User: The target is a nuclease from Alphaproteobacteria, possibly just one domain of it.

Target sequence: MIALTLIVCLNAAPANCQSENVAFDGSIMQCAMFGQAAAIQHLQGRPKWHLKRYRCDTRRLTDA

Starting minibinder: PSEAEIRAIIPELLVGFRAKLEQRVRELGPEEGKRRIRKLIRINEKQPSIFVENLREQFGMSKAQAEYVVNEFIEIGKEIA

Here is the predicted structure of the unmutated complex.
């Protein structure tokens, strides 16, 4: 299971960003290739937000 | 990762991408499958830099390598759609 981490920001206040985690079922390579589209699908219904960046990670999201 | 390792990954990414798109067309049928592929391609054409920078950060690709992969990704999608 890949952790797809999204950085999403408000359209009206682009300095207002948050980090969101989405589980991605696939390989790290598939996440790199399809992660942008998965992120956009995740943001469906949230038109005030836009994707700024994404990353794919196999590690836990705890500080280690 | 070494430049040789990066160079080896690129064909695998593209083969895997093509296989996944073909799988989606089989699962959804040609109309819905190709519609979703066109949407995917439009997302990447609108803001290719997000994908380029991810490839550079995640795999250590050069800008030229990442741009090549993104362009090939788009071409494969157009071919299938």
């Amino acid at each position: 299971m890949i952790a797809l981490t999204l950085i999403v920001c408000l359209n009206a206040a682009p300095a207002n960003c948050q980090s969101e985690n989405v589980a991605f079922d696939g390989s790290i390579m598939q996440c790199a290739m399809f992660g942008q589209a998965a992120a956009i699908q995740h943001l469906q219904g949230r038109p005030k937000w836009h994707l700024k960046r994404y990353r794919c990670d196999t590690r836990r999201l705890t500080d280690a | 990762p070494s430049e040789a390792e990066i160079r080896a990954i690129i064909p695998e990414l593209l083969v895997g991408f093509r296989a996944k798109l073909e799988q989606r067309v089989r699962e959804l049928g040609p109309e819905e499958g190709k519609r979703r592929i066109r949407k995917l391609i439009r997302i990447n054409e609108k803001q290719p830099s997000i994908f380029v920078e991810n490839l550079r950060e995640q795999f250590g690709m050069s800008k030229a390598q990442a741009e090549y992969v993104v362009n090939e990704f788009i071409e494969i999608g157009k071919e299938i759609a």

All structures and binding outcomes here are computed predictions, not measurements.

In the first trial, how is predicted binding affected by Gln47Ser in the binder?

Model: It isn't, really. Gln47, in a loop, makes a backbone hydrogen bond with the target's Gln36, which serine only grazes. The binder's Asn44 bonds to Gln36 instead, perhaps compensating. The starting design remains the incumbent, the best so far, on which each trial builds.

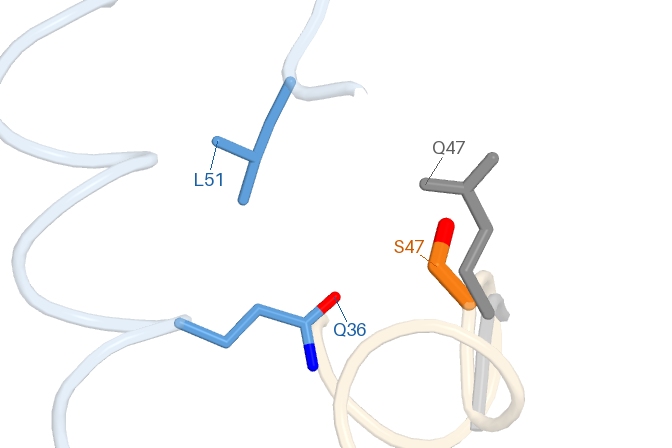
Gln47Ser near the target's Gln36 and Leu51, with the old side chain gray, the new one orange and target residues blue. Dashes in these pictures mark polar contacts in a single prediction; the description keeps to bonds found in a majority of the models.

User: Does Phe51Tyr/Asn54Gln favour binding or disfavour it?

Model: Disfavours it, the prediction says, so both are dropped. In helix 3, Phe51 rests against the target's Ala32 and Met33, while Asn54 touches the target's Tyr54 and hydrogen-bonds to its backbone. The variant has no reliable placement; either the added hydroxyl or the longer amide might fit poorly.

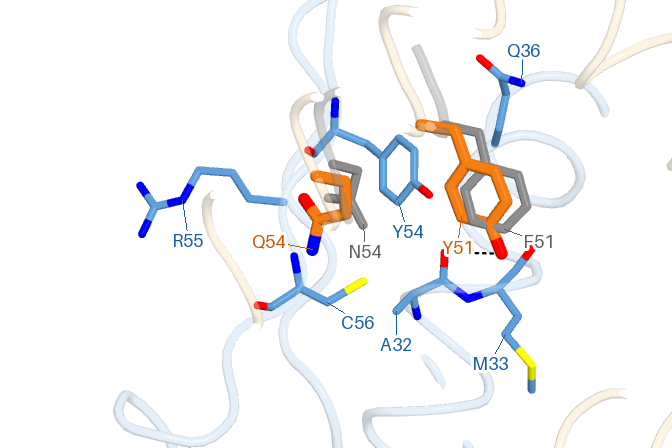
Phe51Tyr/Asn54Gln with the target's Ala32, Met33, Gln36 and Tyr54.

User: Which direction does the computed affinity move with Phe17Tyr?

Model: It stays about put. Either ring in helix 1 lies against the target's Met33 and Phe34, suggesting room for a hydroxyl but no benefit. The incumbent keeps Phe17.

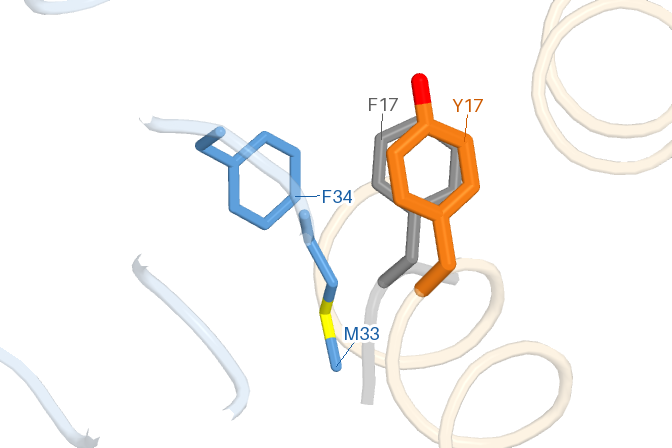
Phe17Tyr beside the target's Met33 and Phe34.

User: Is complex formation favoured or disfavoured by Ile43Glu/Gln58Arg?

Model: Strongly disfavoured in the model, and neither is kept. Ile43, in helix 2, sits against the target's Gln36, Ala37 and Ile40. Gln58, in helix 3, touches the target's Arg55 and Cys56, bonding to the latter's backbone. The new arrangement is uncertain, but burying glutamate or bringing two arginines together could each be costly.

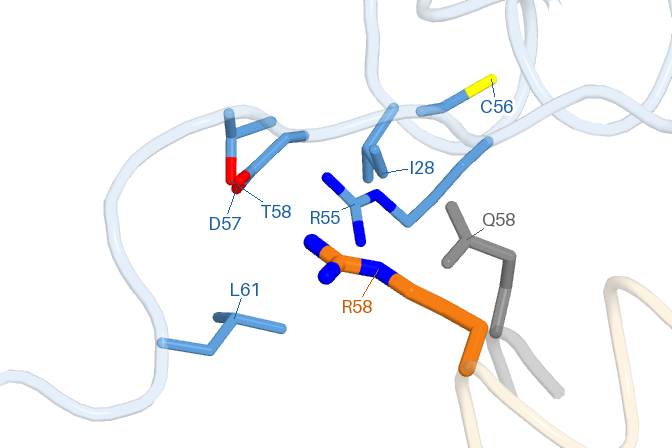
Gln58Arg near the target's Arg55, Cys56 and Asp57.

User: Should I expect Phe51His/Leu55Pro to leave binding intact, or change it?

Model: Expect a large change for the worse, so both are discarded. Phe51 covers the target's Ala32 and Met33, Leu55 just brushes Ala32, and their replacements cannot be placed with confidence. Histidine is more polar and proline may break helix 3, but their effects can't be separated.

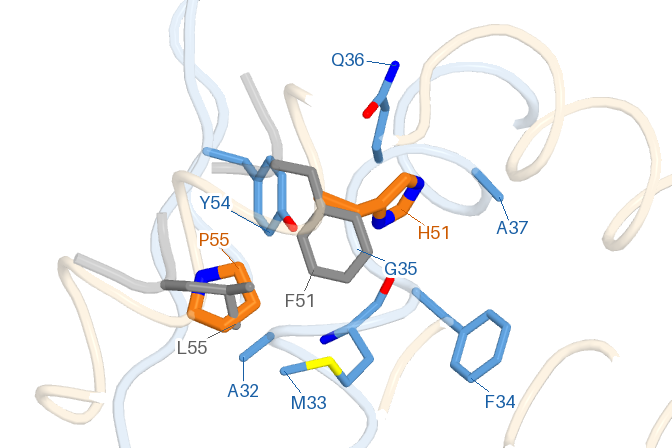
Phe51His/Leu55Pro around the target's Ala32 and Met33.

User: How is binding affected by Pro1Ser?

Model: Positively, by prediction, and this becomes the incumbent. Neither residue at the binder's N-terminus keeps in touch with the target, so contacts don't explain the gain.

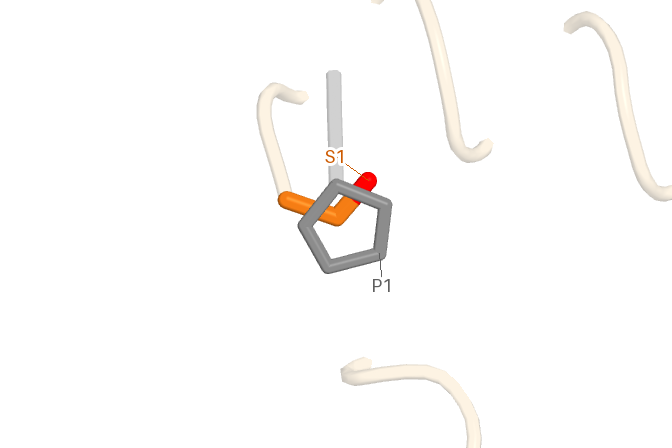
Pro1Ser, with no target residue close enough to draw.

User: Does Arg24Glu/Phe59Val favour binding or disfavour it?

Model: The model disfavours it, and the incumbent stands. Position 24, in helix 1, has no lasting target contact with either charge. In helix 3, Phe59 leans on the target's Ala32, whereas valine meets Met29. Losing the ring may matter, but so may the charge reversal.

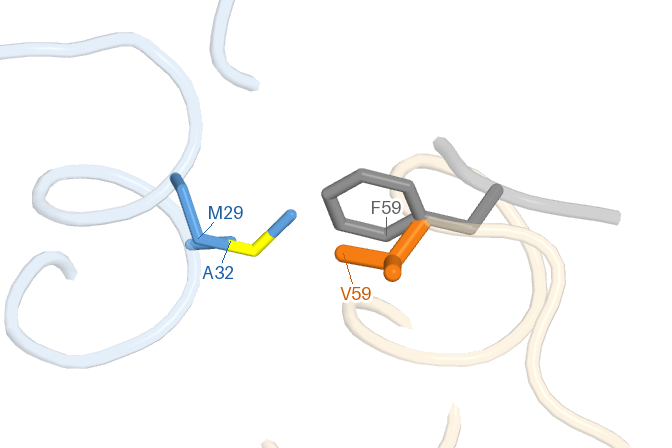
Phe59Val with the target's Met29 and Ala32.

User: Which direction does affinity move with Ile43Ser?

Model: Sharply downward, as computed, so Ile43 stays. Isoleucine spans the target's Gln36, Ala37 and Ile40; serine reaches only Ile40, and the binder's Ile50 loses the target's Lys52. This patch seems to need nonpolar bulk, which also fits the earlier result with glutamate.

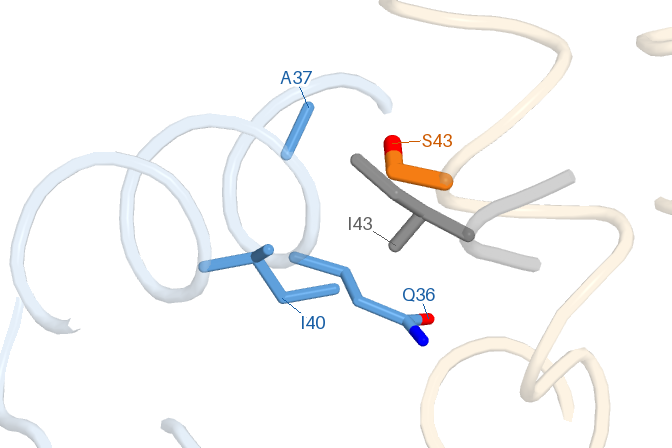
Ile43Ser facing the target's Gln36, Ala37 and Ile40.

User: Is complex formation favoured or disfavoured by Glu12Gln?

Model: Neither, in the prediction. Both side chains merely skim the target's Met29 from helix 1, so the charge appears unimportant. Glu12 remains.

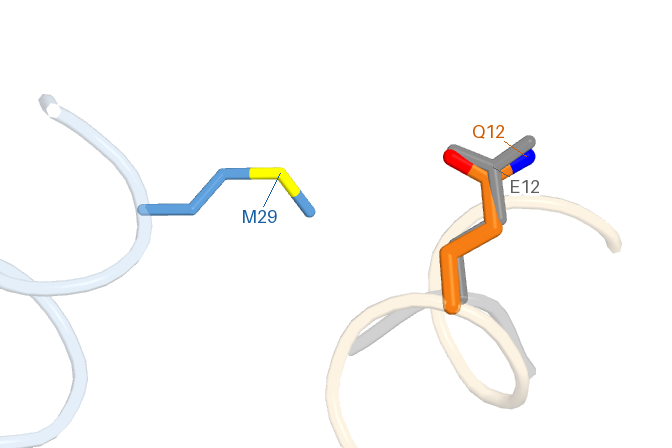
Glu12Gln near the target's Met29.

User: Should I expect Phe73His to leave binding intact, or change it?

Model: Expect a change for the better, giving a new incumbent. Phe73, in helix 4, presses on the target's Met33. Histidine preserves that contact and adds a hydrogen bond to Met33's backbone, plausibly because its ring offers both a flat face and polar nitrogens. The binder's Glu12 also settles against the target's Met29, and its Val69 against Met33.

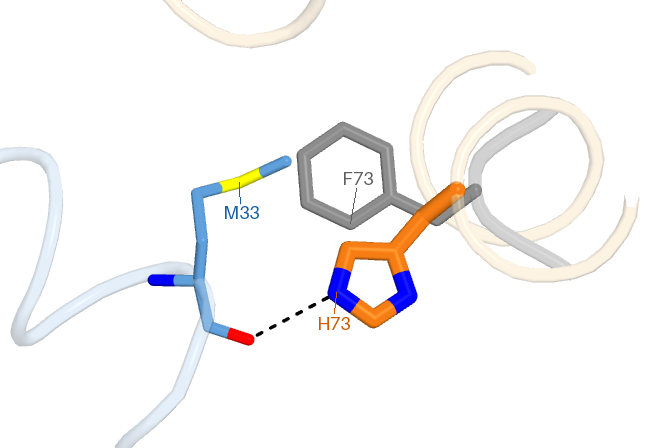
Phe73His beside the target's Met33.

User: How is binding affected by Gly33Ala/Arg35Lys?

Model: Positively, the model says, and both join the incumbent. These helix 2 positions have no consistent target contact before or after. Alanine might steady the helix, though neither change is tested alone.

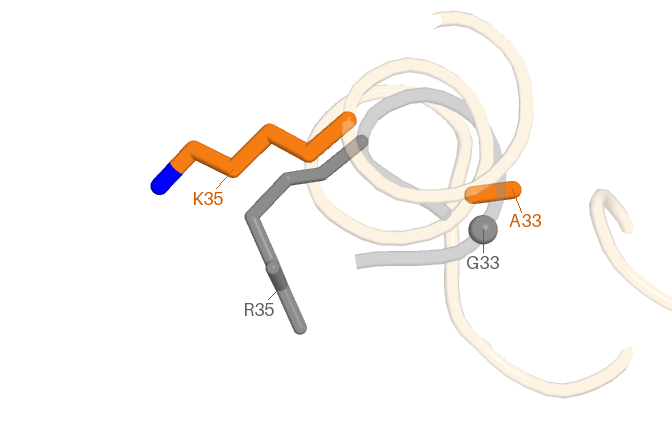
Gly33Ala/Arg35Lys, with no target residue near enough to show.

User: Does Gln47Tyr favour binding or disfavour it?

Model: Disfavours it, by prediction, so Gln47 stays. The backbone hydrogen bond with the target's Gln36 survives and the binder's Asn44 adds another, but its Val69 leaves the target's Met33. Since serine is tolerated here, the bulky ring may be nudging the fit.

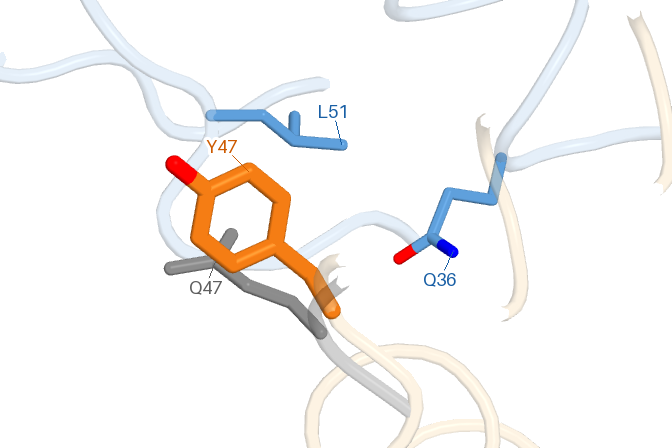
Gln47Tyr near the target's Gln36 and Leu51.

User: Which direction does affinity move with Gln58Asn?

Model: Downward in the model, and the change is dropped. Asparagine still bonds to the backbone of the target's Cys56 but loses glutamine's contact with Arg55, and the binder's Val69 slips off the target's Met33. One methylene less probably leaves too little reach.

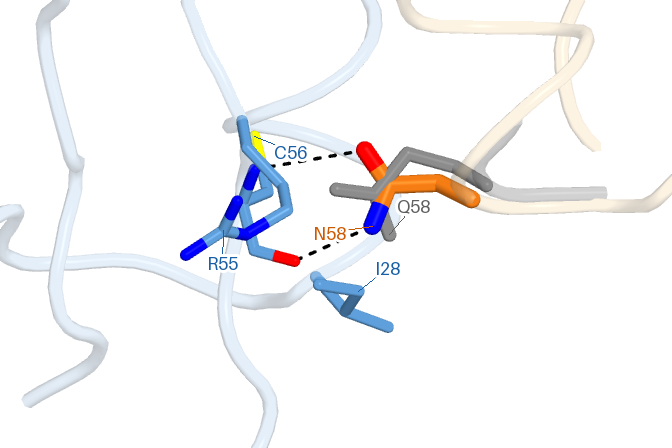
Gln58Asn with the target's Ile28, Arg55 and Cys56.

User: Is complex formation favoured or disfavoured by Gly16Ala?

Model: Disfavoured, as predicted, so Gly16 remains. Neither residue holds a target contact, but Glu12, a turn away in helix 1, loses its packing on the target's Met29. The added methyl may shift that helix.

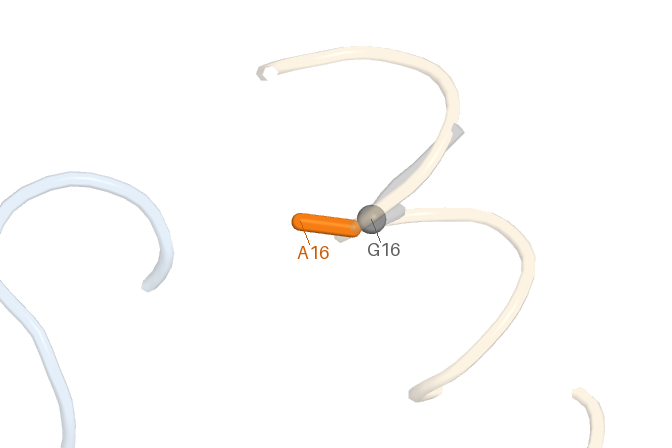
Gly16Ala, with no target residue within drawing range.

User: Should I expect Glu12Gln, on the present incumbent, to leave binding intact or change it?

Model: Expect it to stay intact. Glu12 now lies against the target's Met29 and glutamine only brushes it, so that contact alone seems to count for little. The incumbent is unchanged.

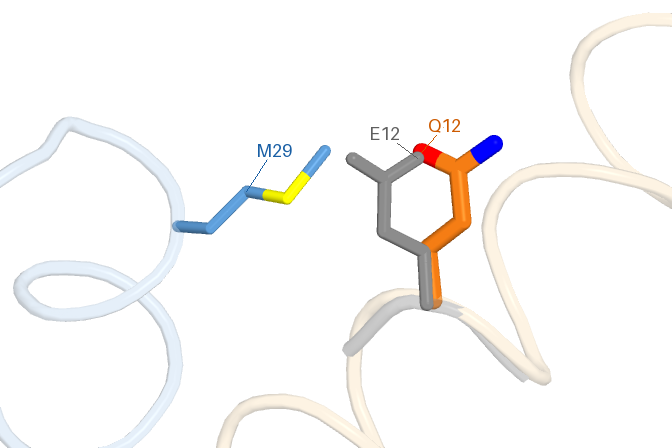
Glu12Gln alongside the target's Met29.

User: How is binding affected by Lys20Arg/Val70Ala?

Model: Positively, as modelled, and both enter the incumbent. Lys20, in helix 1, touches only the target's Phe34. Arginine retains that, lies along Gln30, and hydrogen-bonds to Gln30 and the backbone of Asp25, as suits a guanidinium group with several donors. Elsewhere, the binder's Ile9 gains the target's Met29 and its Leu40 gains Ala37, while His73 loses its hydrogen bond. Position 70, in helix 4, stays clear of the target. Arginine is the likelier cause, but no trial isolates it.

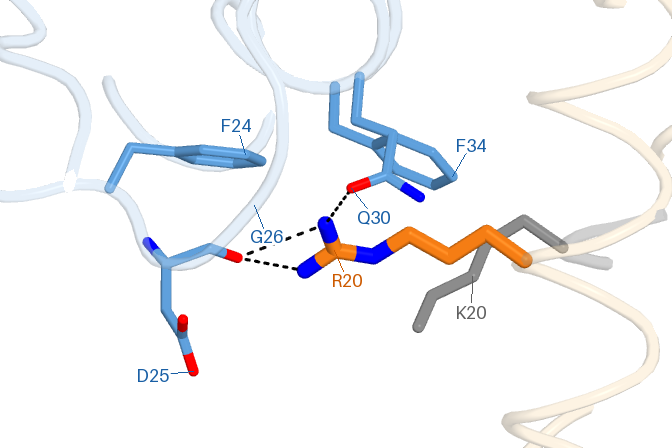
Lys20Arg with the target's Asp25, Gln30 and Phe34.

User: Does Leu21Tyr/Phe59Tyr favour binding or disfavour it?

Model: Heavily disfavours it in the prediction, so neither is adopted. Leu21, in helix 1, nestles against the target's Phe34, and Phe59 against its Ala32. No dependable binding geometry emerges; either tyrosine could crowd a nonpolar site or bury a hydroxyl.

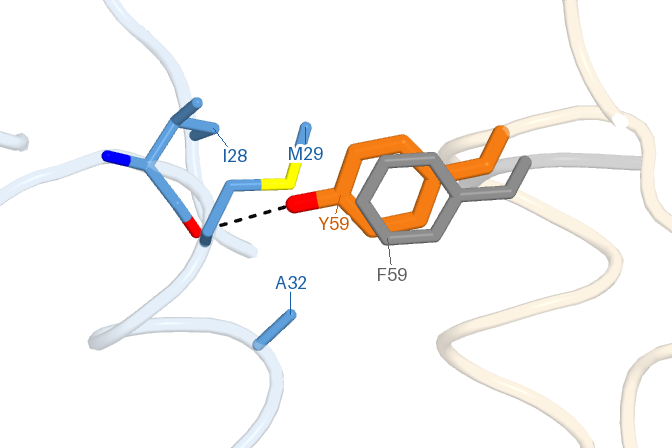
Phe59Tyr near the target's Ile28, Met29 and Ala32.

User: Which design is best overall, and what does this target want?

Model: The best carries Pro1Ser/Lys20Arg/Gly33Ala/Arg35Lys/Val70Ala/Phe73His. It is predicted to bind far better than the start, with a confidently modelled interface.

Final sequence: SSEAEIRAIIPELLVGFRARLEQRVRELGPEEAKKRIRKLIRINEKQPSIFVENLREQFGMSKAQAEYVANEHIEIGKEIA

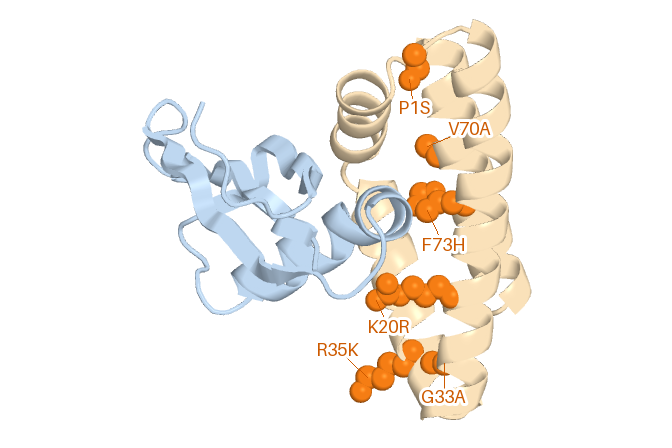
The final complex, with the target pale blue, the binder pale orange and side chains that differ from the start as orange spheres.

The predictions favour largely nonpolar cover for the target's helical Met29, Ala32, Met33 and Phe34, supplied by the binder's Ile9, Leu13, Phe17, Leu21, Leu40, Phe51, Phe59 and Val69. Position 17 accepts either phenylalanine or tyrosine, while 73 prefers histidine to phenylalanine. Binder position 43 needs hydrophobic bulk like isoleucine's against the target's Ala37 and Ile40.

Around that core, they favour polar side chains of suitable reach: glutamine at 58 for the target's Arg55 and Cys56, and probably arginine at 20 for its Asp25 and Gln30. The binder's Ile50 and Asn54 also meet the target's strand around Tyr54.

They argue against serine at binder position 43, tyrosine at 47, asparagine at 58 and alanine at 16. Replacing Leu21, Phe51, Asn54 or Phe59, or putting proline in helix 3, also looks risky, though that evidence comes only from paired changes.